Side-chain swaps in a nanobody directed at a bacterial ferredoxin

A surface crowded with carboxylates and amides is awkward to bind, because its polar groups give up water only at a cost and there is little hydrocarbon to bury in return. The site examined here, on a ferredoxin from Pseudomonadota, posed this problem across a short acidic helix, a polar loop and the neighbouring strands. All structures and binding effects described were a prediction model's estimates, presumably sensible but never measured.

Target sequence: MIEVTFVTNDGKTVQAPENSNLLRVSLREQGGIPFKCGGGICGTCRCRIEEGQEHTDPVKKKEKNHLSEEDIEQGYRLACQTFLLGNVKVAWG

Starting nanobody (VHH) sequence: QLQLVESGGGLVQAGGSMRLSCAASRNIRNFEGGWHRQAPGKQRELVAKIRFERPDYADSVKGRFTISRDNTKNTVYLQMNSLKVEDTAVYYCAAYSYLLRKAYWGQGTQVTVSS

Computed backbone of the complex, before any changes:
């Protein structure tokens, strides 16, 4: 089990299986990450990985359609495209 | 693109101290900051790294060197105490983005420790 902290939702902290999708964890646990499509097309699930960036899978090509290199350097990802291999803290908005 | 510029190197006698600075061209709060060194004829090696406020050190420098960062100045520091001749090397600043899987490097600064 890994720990996911939703910083923007008052630090709500939940547990999830290793290799869980971040947006799906947020939906299941009422984490609060915004979304529309869930498929990486619209960019609405934009979030910032504040801690645990090394615990995520690589940034995907379709994410770069919505995120500049500078955005990614500052920790932004699309939650729907992000899989978790360890503990993370995420924020949005 | 992110630029890193080292400063503070030079000549120092063994037992002395020196502080290296690495100025980044923009905010590197989310990067792993680090210092590496390369002595003549040797491979570049990790000296120290810091992520957020958690430092980690090579065994050869533990207790003598301290890495720190000031995010308001976009700067990473390396305080080097009790310097030894074997610490002589070119010291390189690095910043690593885990999300991009990409390292950025400075030009290096020479540190020479004389006996």
């Amino acid at each position: 089990m890994i720990e996911v902290t939703f910083v923007t939702n008052d630090g709500k902290t939940v547990q999830a299986p290793e290799n869980s999708n971040l947006l799906r964890v947020s939906l299941r646990e009422q984490g609060g990450i915004p979304f529309k499509c869930g498929g990486g097309i619209c960019g609405t699930c934009r979030c910032r990985i504040e801690e645990g960036q090394e615990h995520t899978d690589p940034v995907k090509k379709k994410e770069k359609n919505h995120l500049s290199e500078e955005d990614i350097e500052q920790g932004y990802r699309l939650a729907c495209q992000t899989f978790l291999l360890g503990n993370v803290k995420v924020a949005w908005g | 693109q992110l630029q890193l510029v080292e400063s503070g190197g030079g000549l120092v006698q063994a037992g002395g101290s020196m502080r290296l600075s690495c100025a980044a061209s923009r905010n590197i709060r989310n990067f792993e900051g680090g210092w590496h060194r390369q002595a003549p004829g040797k491979q570049r090696e990790l000296v120290a790294k810091i992520r957020f406020e958690r430092p980690d050190y090579a065994d050869s420098v533990k207790g003598r060197f301290t890495i720190s960062r000031d995010n308001t100045k976009n700067t990473v520091y390396l305080q080097m105490n009790s310097l030894k001749v074997e610490d002589t090397a070119v010291y390189y600043c690095a910043a690593y983005s885990y999300l991009l899987r990409k390292a950025y490097w400075g030009q290096g600064t020479q540190v020479t420790v004389s006996s």

Residues were numbered sequentially along each chain, without an antibody numbering scheme. In the starting model, binder Arg26, Phe31, Leu100, Lys102 and Tyr104 met the target helix spanning Glu69 to Gln74, while binder Arg51, Tyr98 and Arg101 met the target loop spanning Gln53 to Val59. Binder Leu99 touched both. Each variant carried one swap in the nanobody and was compared with the baseline, the best design up to that point.

The CDR2 swap R51Y was predicted to bind better than the start. Arg51 had formed a salt bridge with target Glu54, whereas tyrosine both hydrogen-bonded to that glutamate and lay against it. This combination apparently outweighed the loss of the charge pair and of the hydrogen bonds from binder Asn27 and Asn30 to target Gln74. The variant became the baseline.

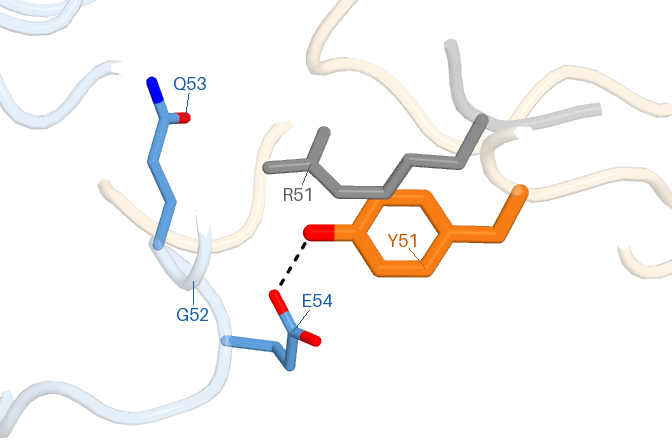
R51Y beside target Gly52, Gln53 and Glu54, with the old side chain in gray, the new one in orange and target residues in blue. The close-ups each come from a single predicted structure, whose polar contacts are dashed; the text counts only contacts that most of the models share.

R29K, in CDR1, left the ranking about the same. In the baseline, Arg29 donated a hydrogen bond to the backbone of target Glu50 and paired with Glu51, while lysine found no lasting partner. Those interactions therefore seemed to contribute little, and the baseline was kept.

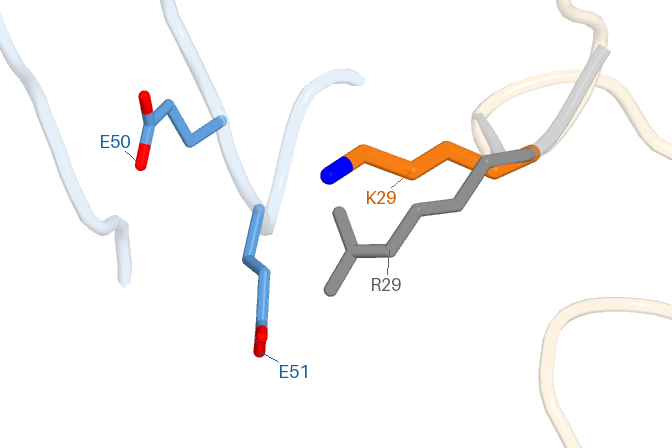
R29K beside target Glu50 and Glu51.

The calculation strongly disfavored R101F in CDR3. Arg101 had hydrogen-bonded to the backbone of target Thr56, and with phenylalanine the nanobody could not be placed reliably. A rigid, uncharged ring may have suited this polar loop poorly, but there were no trustworthy new contacts to confirm that.

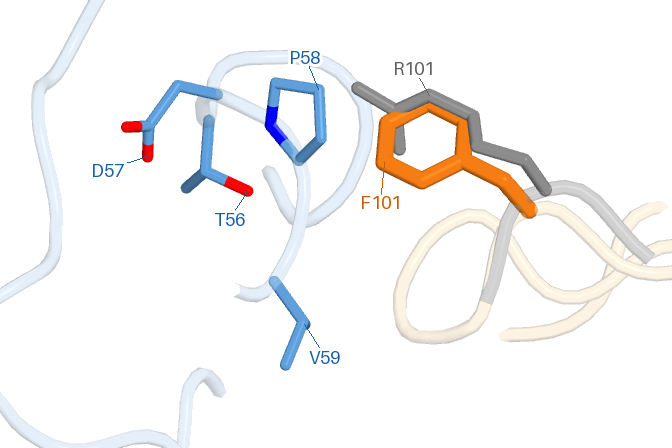
R101F, laid onto the earlier design's pose, with target Thr56, Asp57, Pro58 and Val59.

Y51N ranked lower than the baseline. Asparagine preserved the hydrogen bond to target Glu54 but not the packing, suggesting that the ring of Tyr51 mattered. Elsewhere, binder Leu99 gained contact with target Val59, and binder Arg101 lost its bond to the Thr56 backbone.

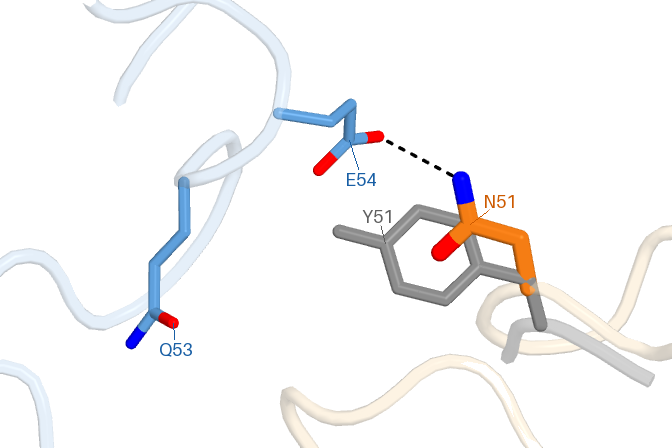
Y51N with target Gln53 and Glu54.

With L99I, in CDR3, the nanobody was predicted to bind far worse. Leu99 had nestled among target Gln53, Ile72, Gly75 and Arg77, whereas its isomer yielded no dependable model of the complex. Isoleucine is similarly hydrophobic but branches closer to the backbone, so shape was the likely difficulty.

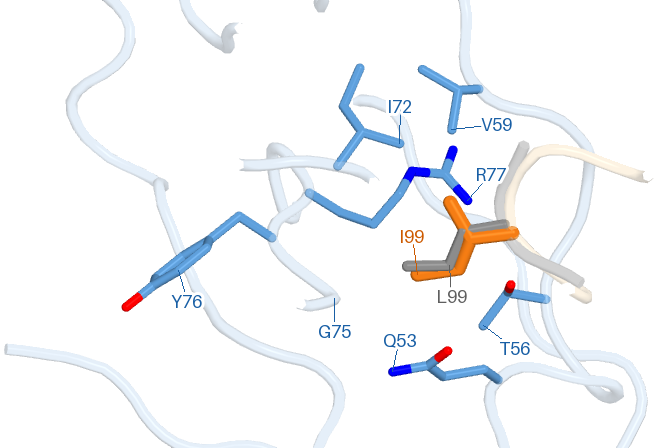
L99I among target Gln53, Thr56, Val59, Ile72, Gly75, Tyr76 and Arg77.

L99S was predicted to be harmful. Serine hydrogen-bonded to target Gln53 and still touched Ile72, but lacked leucine's reach to Gly75 and Arg77. Binder Asn27 and Asn30 regained their bonds to target Gln74, and binder Arg101 settled against target Pro58, yet these gains evidently did not replace the missing hydrocarbon.

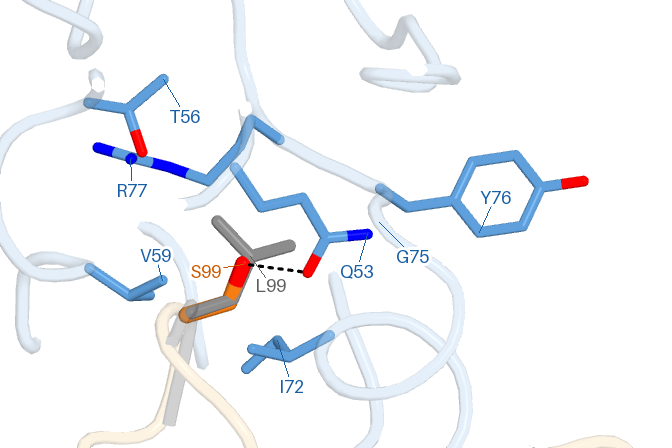
L99S among target Gln53, Thr56, Val59, Ile72, Gly75, Tyr76 and Arg77.

L99H ranked far below the baseline. No credible bound arrangement emerged to compare with leucine's fit between the target helix and loop. A flat, polar imidazole may have been a poor match for a space that accommodated an aliphatic side chain.

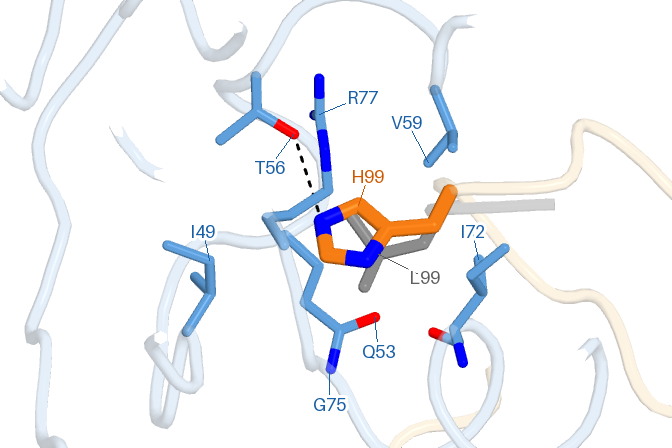
L99H among target Ile49, Gln53, Thr56, Val59, Ile72, Gly75 and Arg77.

S97N, in CDR3, was favored by the calculation. Ser97 had made no persistent contact, while the longer asparagine formed a hydrogen bond to the backbone of target Glu73. Reaching the end of the helix plausibly explained the gain, although binder Arg101 lost its bond to target Thr56. The baseline became R51Y/S97N.

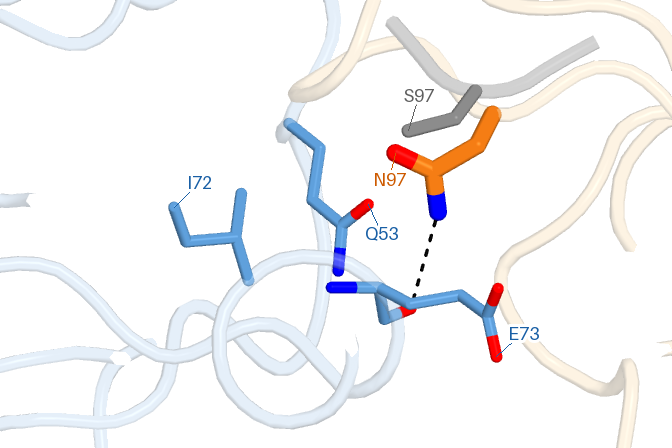
S97N with target Gln53, Ile72 and Glu73.

The Y51A variant was predicted to bind worse than this baseline. Cutting the side chain back to a methyl group removed both the hydrogen bond and the packing at target Glu54, leaving no stable contact. Together with the arginine and asparagine results, this suggested that tyrosine was preferred because it supplied both.

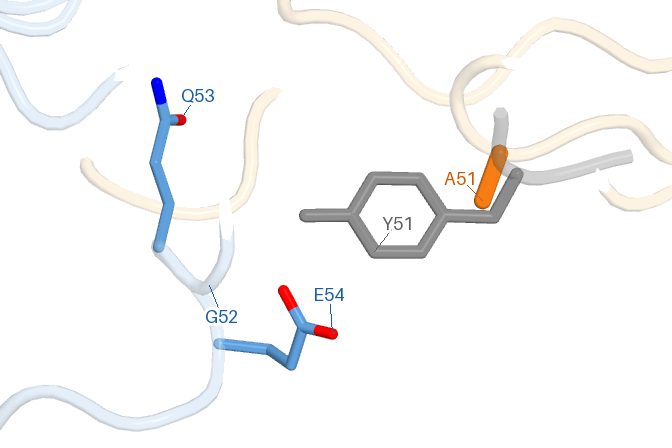
Y51A with target Gly52, Gln53 and Glu54.

N97I was disfavored. Isoleucine rested against target Glu73 but could not make asparagine's hydrogen bond to its backbone, and a new bond from binder Asn30 to the backbone of target Glu50 did not compensate. Position 97 appeared to need a polar group with enough reach, which neither serine nor isoleucine offered.

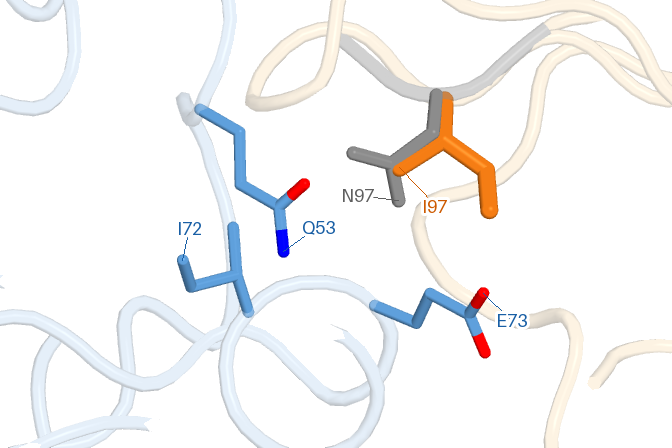
N97I with target Gln53, Ile72 and Glu73.

For R101W, predicted binding was far worse. Arg101 only grazed target Thr56, Asp57 and Pro58 in this baseline, yet tryptophan left the binding mode unresolved. Losing such faint contacts hardly explained so large a drop. As with phenylalanine, the incoming aromatic bulk was the more plausible cause.

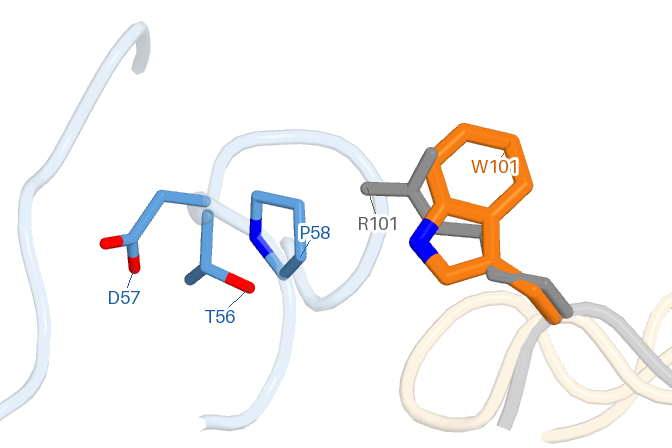
R101W, laid onto the earlier design's pose, with target Thr56, Asp57 and Pro58.

N30H, in CDR1, ranked roughly level with the baseline and was not carried forward. Asn30 had leaned on target Gln53, whereas histidine touched Glu50, Gln53 and Gln74 and hydrogen-bonded to Gln53. Binder Arg101 also recovered its bond to the backbone of target Thr56. The contacts did not reveal why this richer interface brought no advantage.

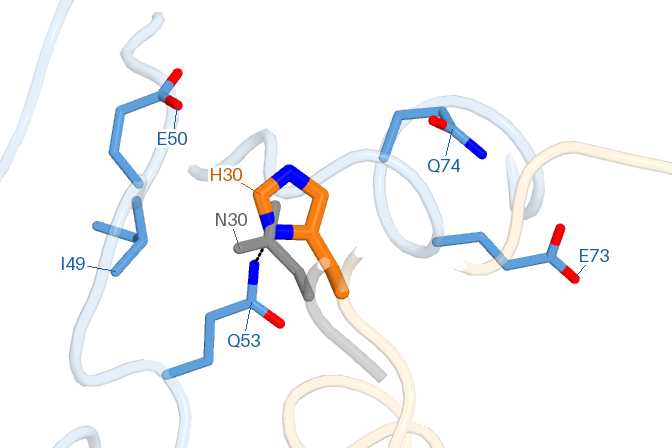
N30H with target Ile49, Glu50, Gln53, Glu73 and Gln74.

R101K was predicted to be harmless, though of no benefit. Arginine's light touch on target Thr56, Asp57 and Pro58 gave way to no consistent contact. Set against the aromatic swaps, this implied that flexibility, positive charge or both mattered more here than a particular interaction. Arg101 was retained.

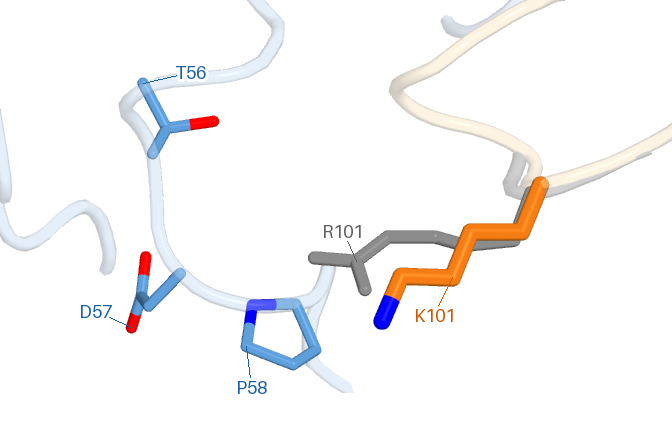
R101K with target Thr56, Asp57 and Pro58.

The calculation was indifferent to R26H in CDR1. The salt bridge from Arg26 to target Glu73 disappeared and histidine merely brushed Gln74, while binder Tyr104 gained packing against Glu73. Either the salt bridge was worth little or the new packing offset its loss. The baseline did not change.

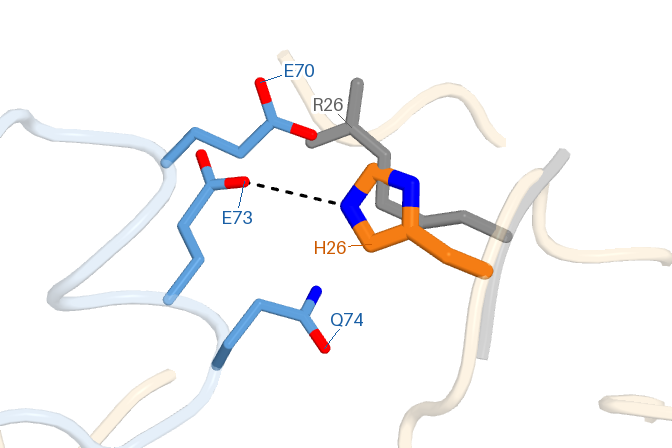
R26H with target Glu70, Glu73 and Gln74.

L99N ranked lower. Asparagine kept contact with target Gln53 and Ile72, added Val59 and hydrogen-bonded to the Ile72 backbone, but gave up Gly75 and Arg77. Binder Asn30 and Arg101 gained bonds to the backbones of target Gln74 and Thr56, respectively, and binder Asn97 packed against target Glu73. As with serine, extra polar interactions seemed a poor exchange for leucine's nonpolar fit.

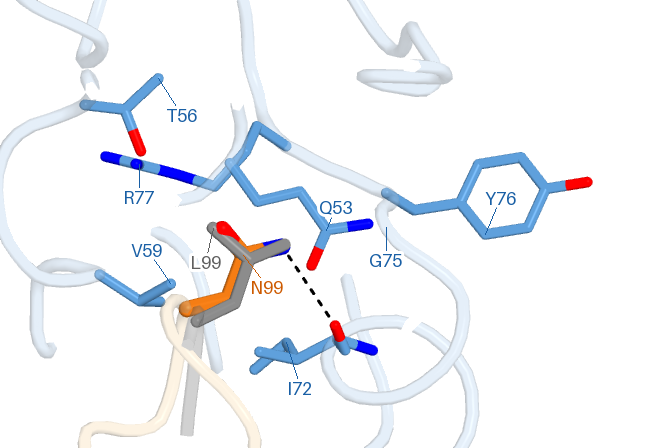
L99N among target Gln53, Thr56, Val59, Ile72, Gly75, Tyr76 and Arg77.

The CDR3 swap Y98K was predicted to be very harmful. Tyr98 had lain against target Gln53 and Glu54, and the lysine variant had no well-defined position on the target. Although a positive charge might have been expected to suit Glu54, it apparently could not stand in for the broad face of the ring.

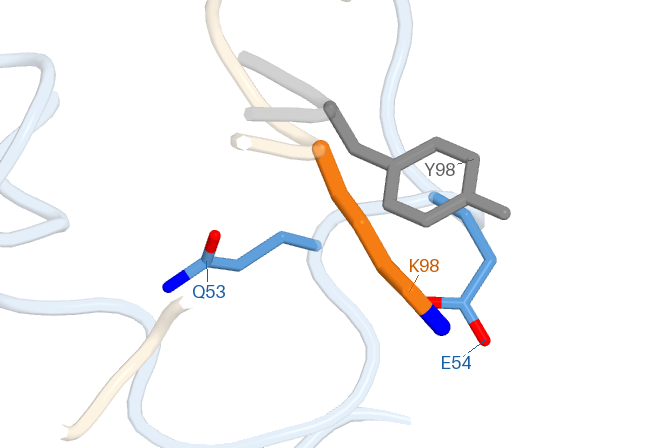
Y98K with target Gln53 and Glu54.

N30Y ranked higher than the baseline and was adopted. Where Asn30 had touched only target Gln53, tyrosine spread across Arg48, Glu50, Gln53 and Gln74. Binder Arg101 regained its bond to the Thr56 backbone, while target Glu73 lost its hydrogen bond from binder Asn97 and its contact with binder Leu100. Histidine had covered much of the same patch without benefit, so the larger ring and its reach to Arg48 may have made the difference.

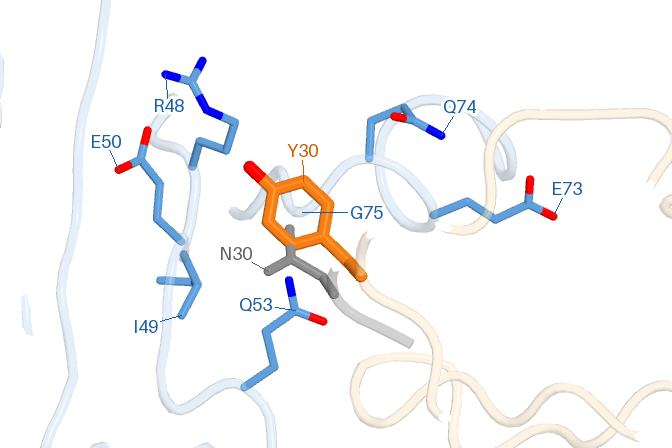
N30Y with target Arg48, Ile49, Glu50, Gln53, Glu73, Gln74 and Gly75.

The best design overall was N30Y/R51Y/S97N. It was predicted to bind far better than the start, and its interface was modelled with moderate confidence.

Final nanobody sequence: QLQLVESGGGLVQAGGSMRLSCAASRNIRYFEGGWHRQAPGKQRELVAKIYFERPDYADSVKGRFTISRDNTKNTVYLQMNSLKVEDTAVYYCAAYNYLLRKAYWGQGTQVTVSS

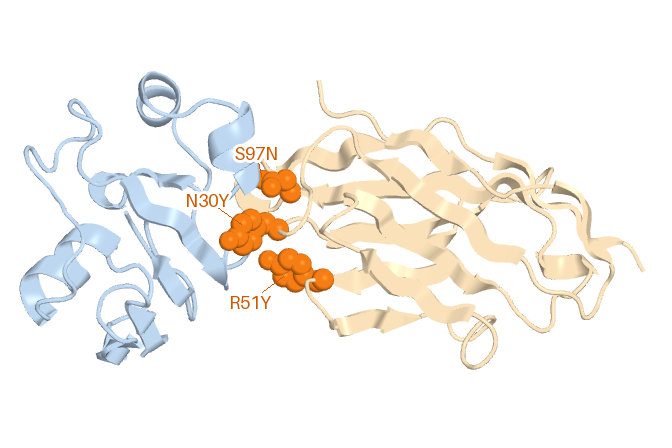
The whole final complex, with the target in pale blue, the binder in pale orange and the side chains that differ from the start as orange spheres.

Despite the acidity of the site, the predictions favored a binder that packed closely against it. Binder position 99 called for leucine between target Gln53, Ile72, Gly75 and Arg77. Tyrosines were preferred at binder position 98 against Gln53 and Glu54, at 51 against Glu54, and at 30 across the patch from Arg48 to Gln74. Asparagine was favored at 97, although its hydrogen bond was absent from the final model, and 101 accepted either arginine or lysine. Binder Asn27, Phe31, Leu100, Lys102 and Tyr104 lined the target helix but were never varied, so their importance remained untested.

The calculation disfavored isoleucine or polar residues at 99, aromatic rings at 101, isoleucine at 97, lysine at 98 and small side chains at 51. Salt bridges from binder positions 26, 29 and 51 could each be given up without a predicted penalty. On this target, the predictions favored a well-fitted leucine and tyrosine rings laid against the polar surface, and gave no assured reward for additional hydrogen bonds or positive charge.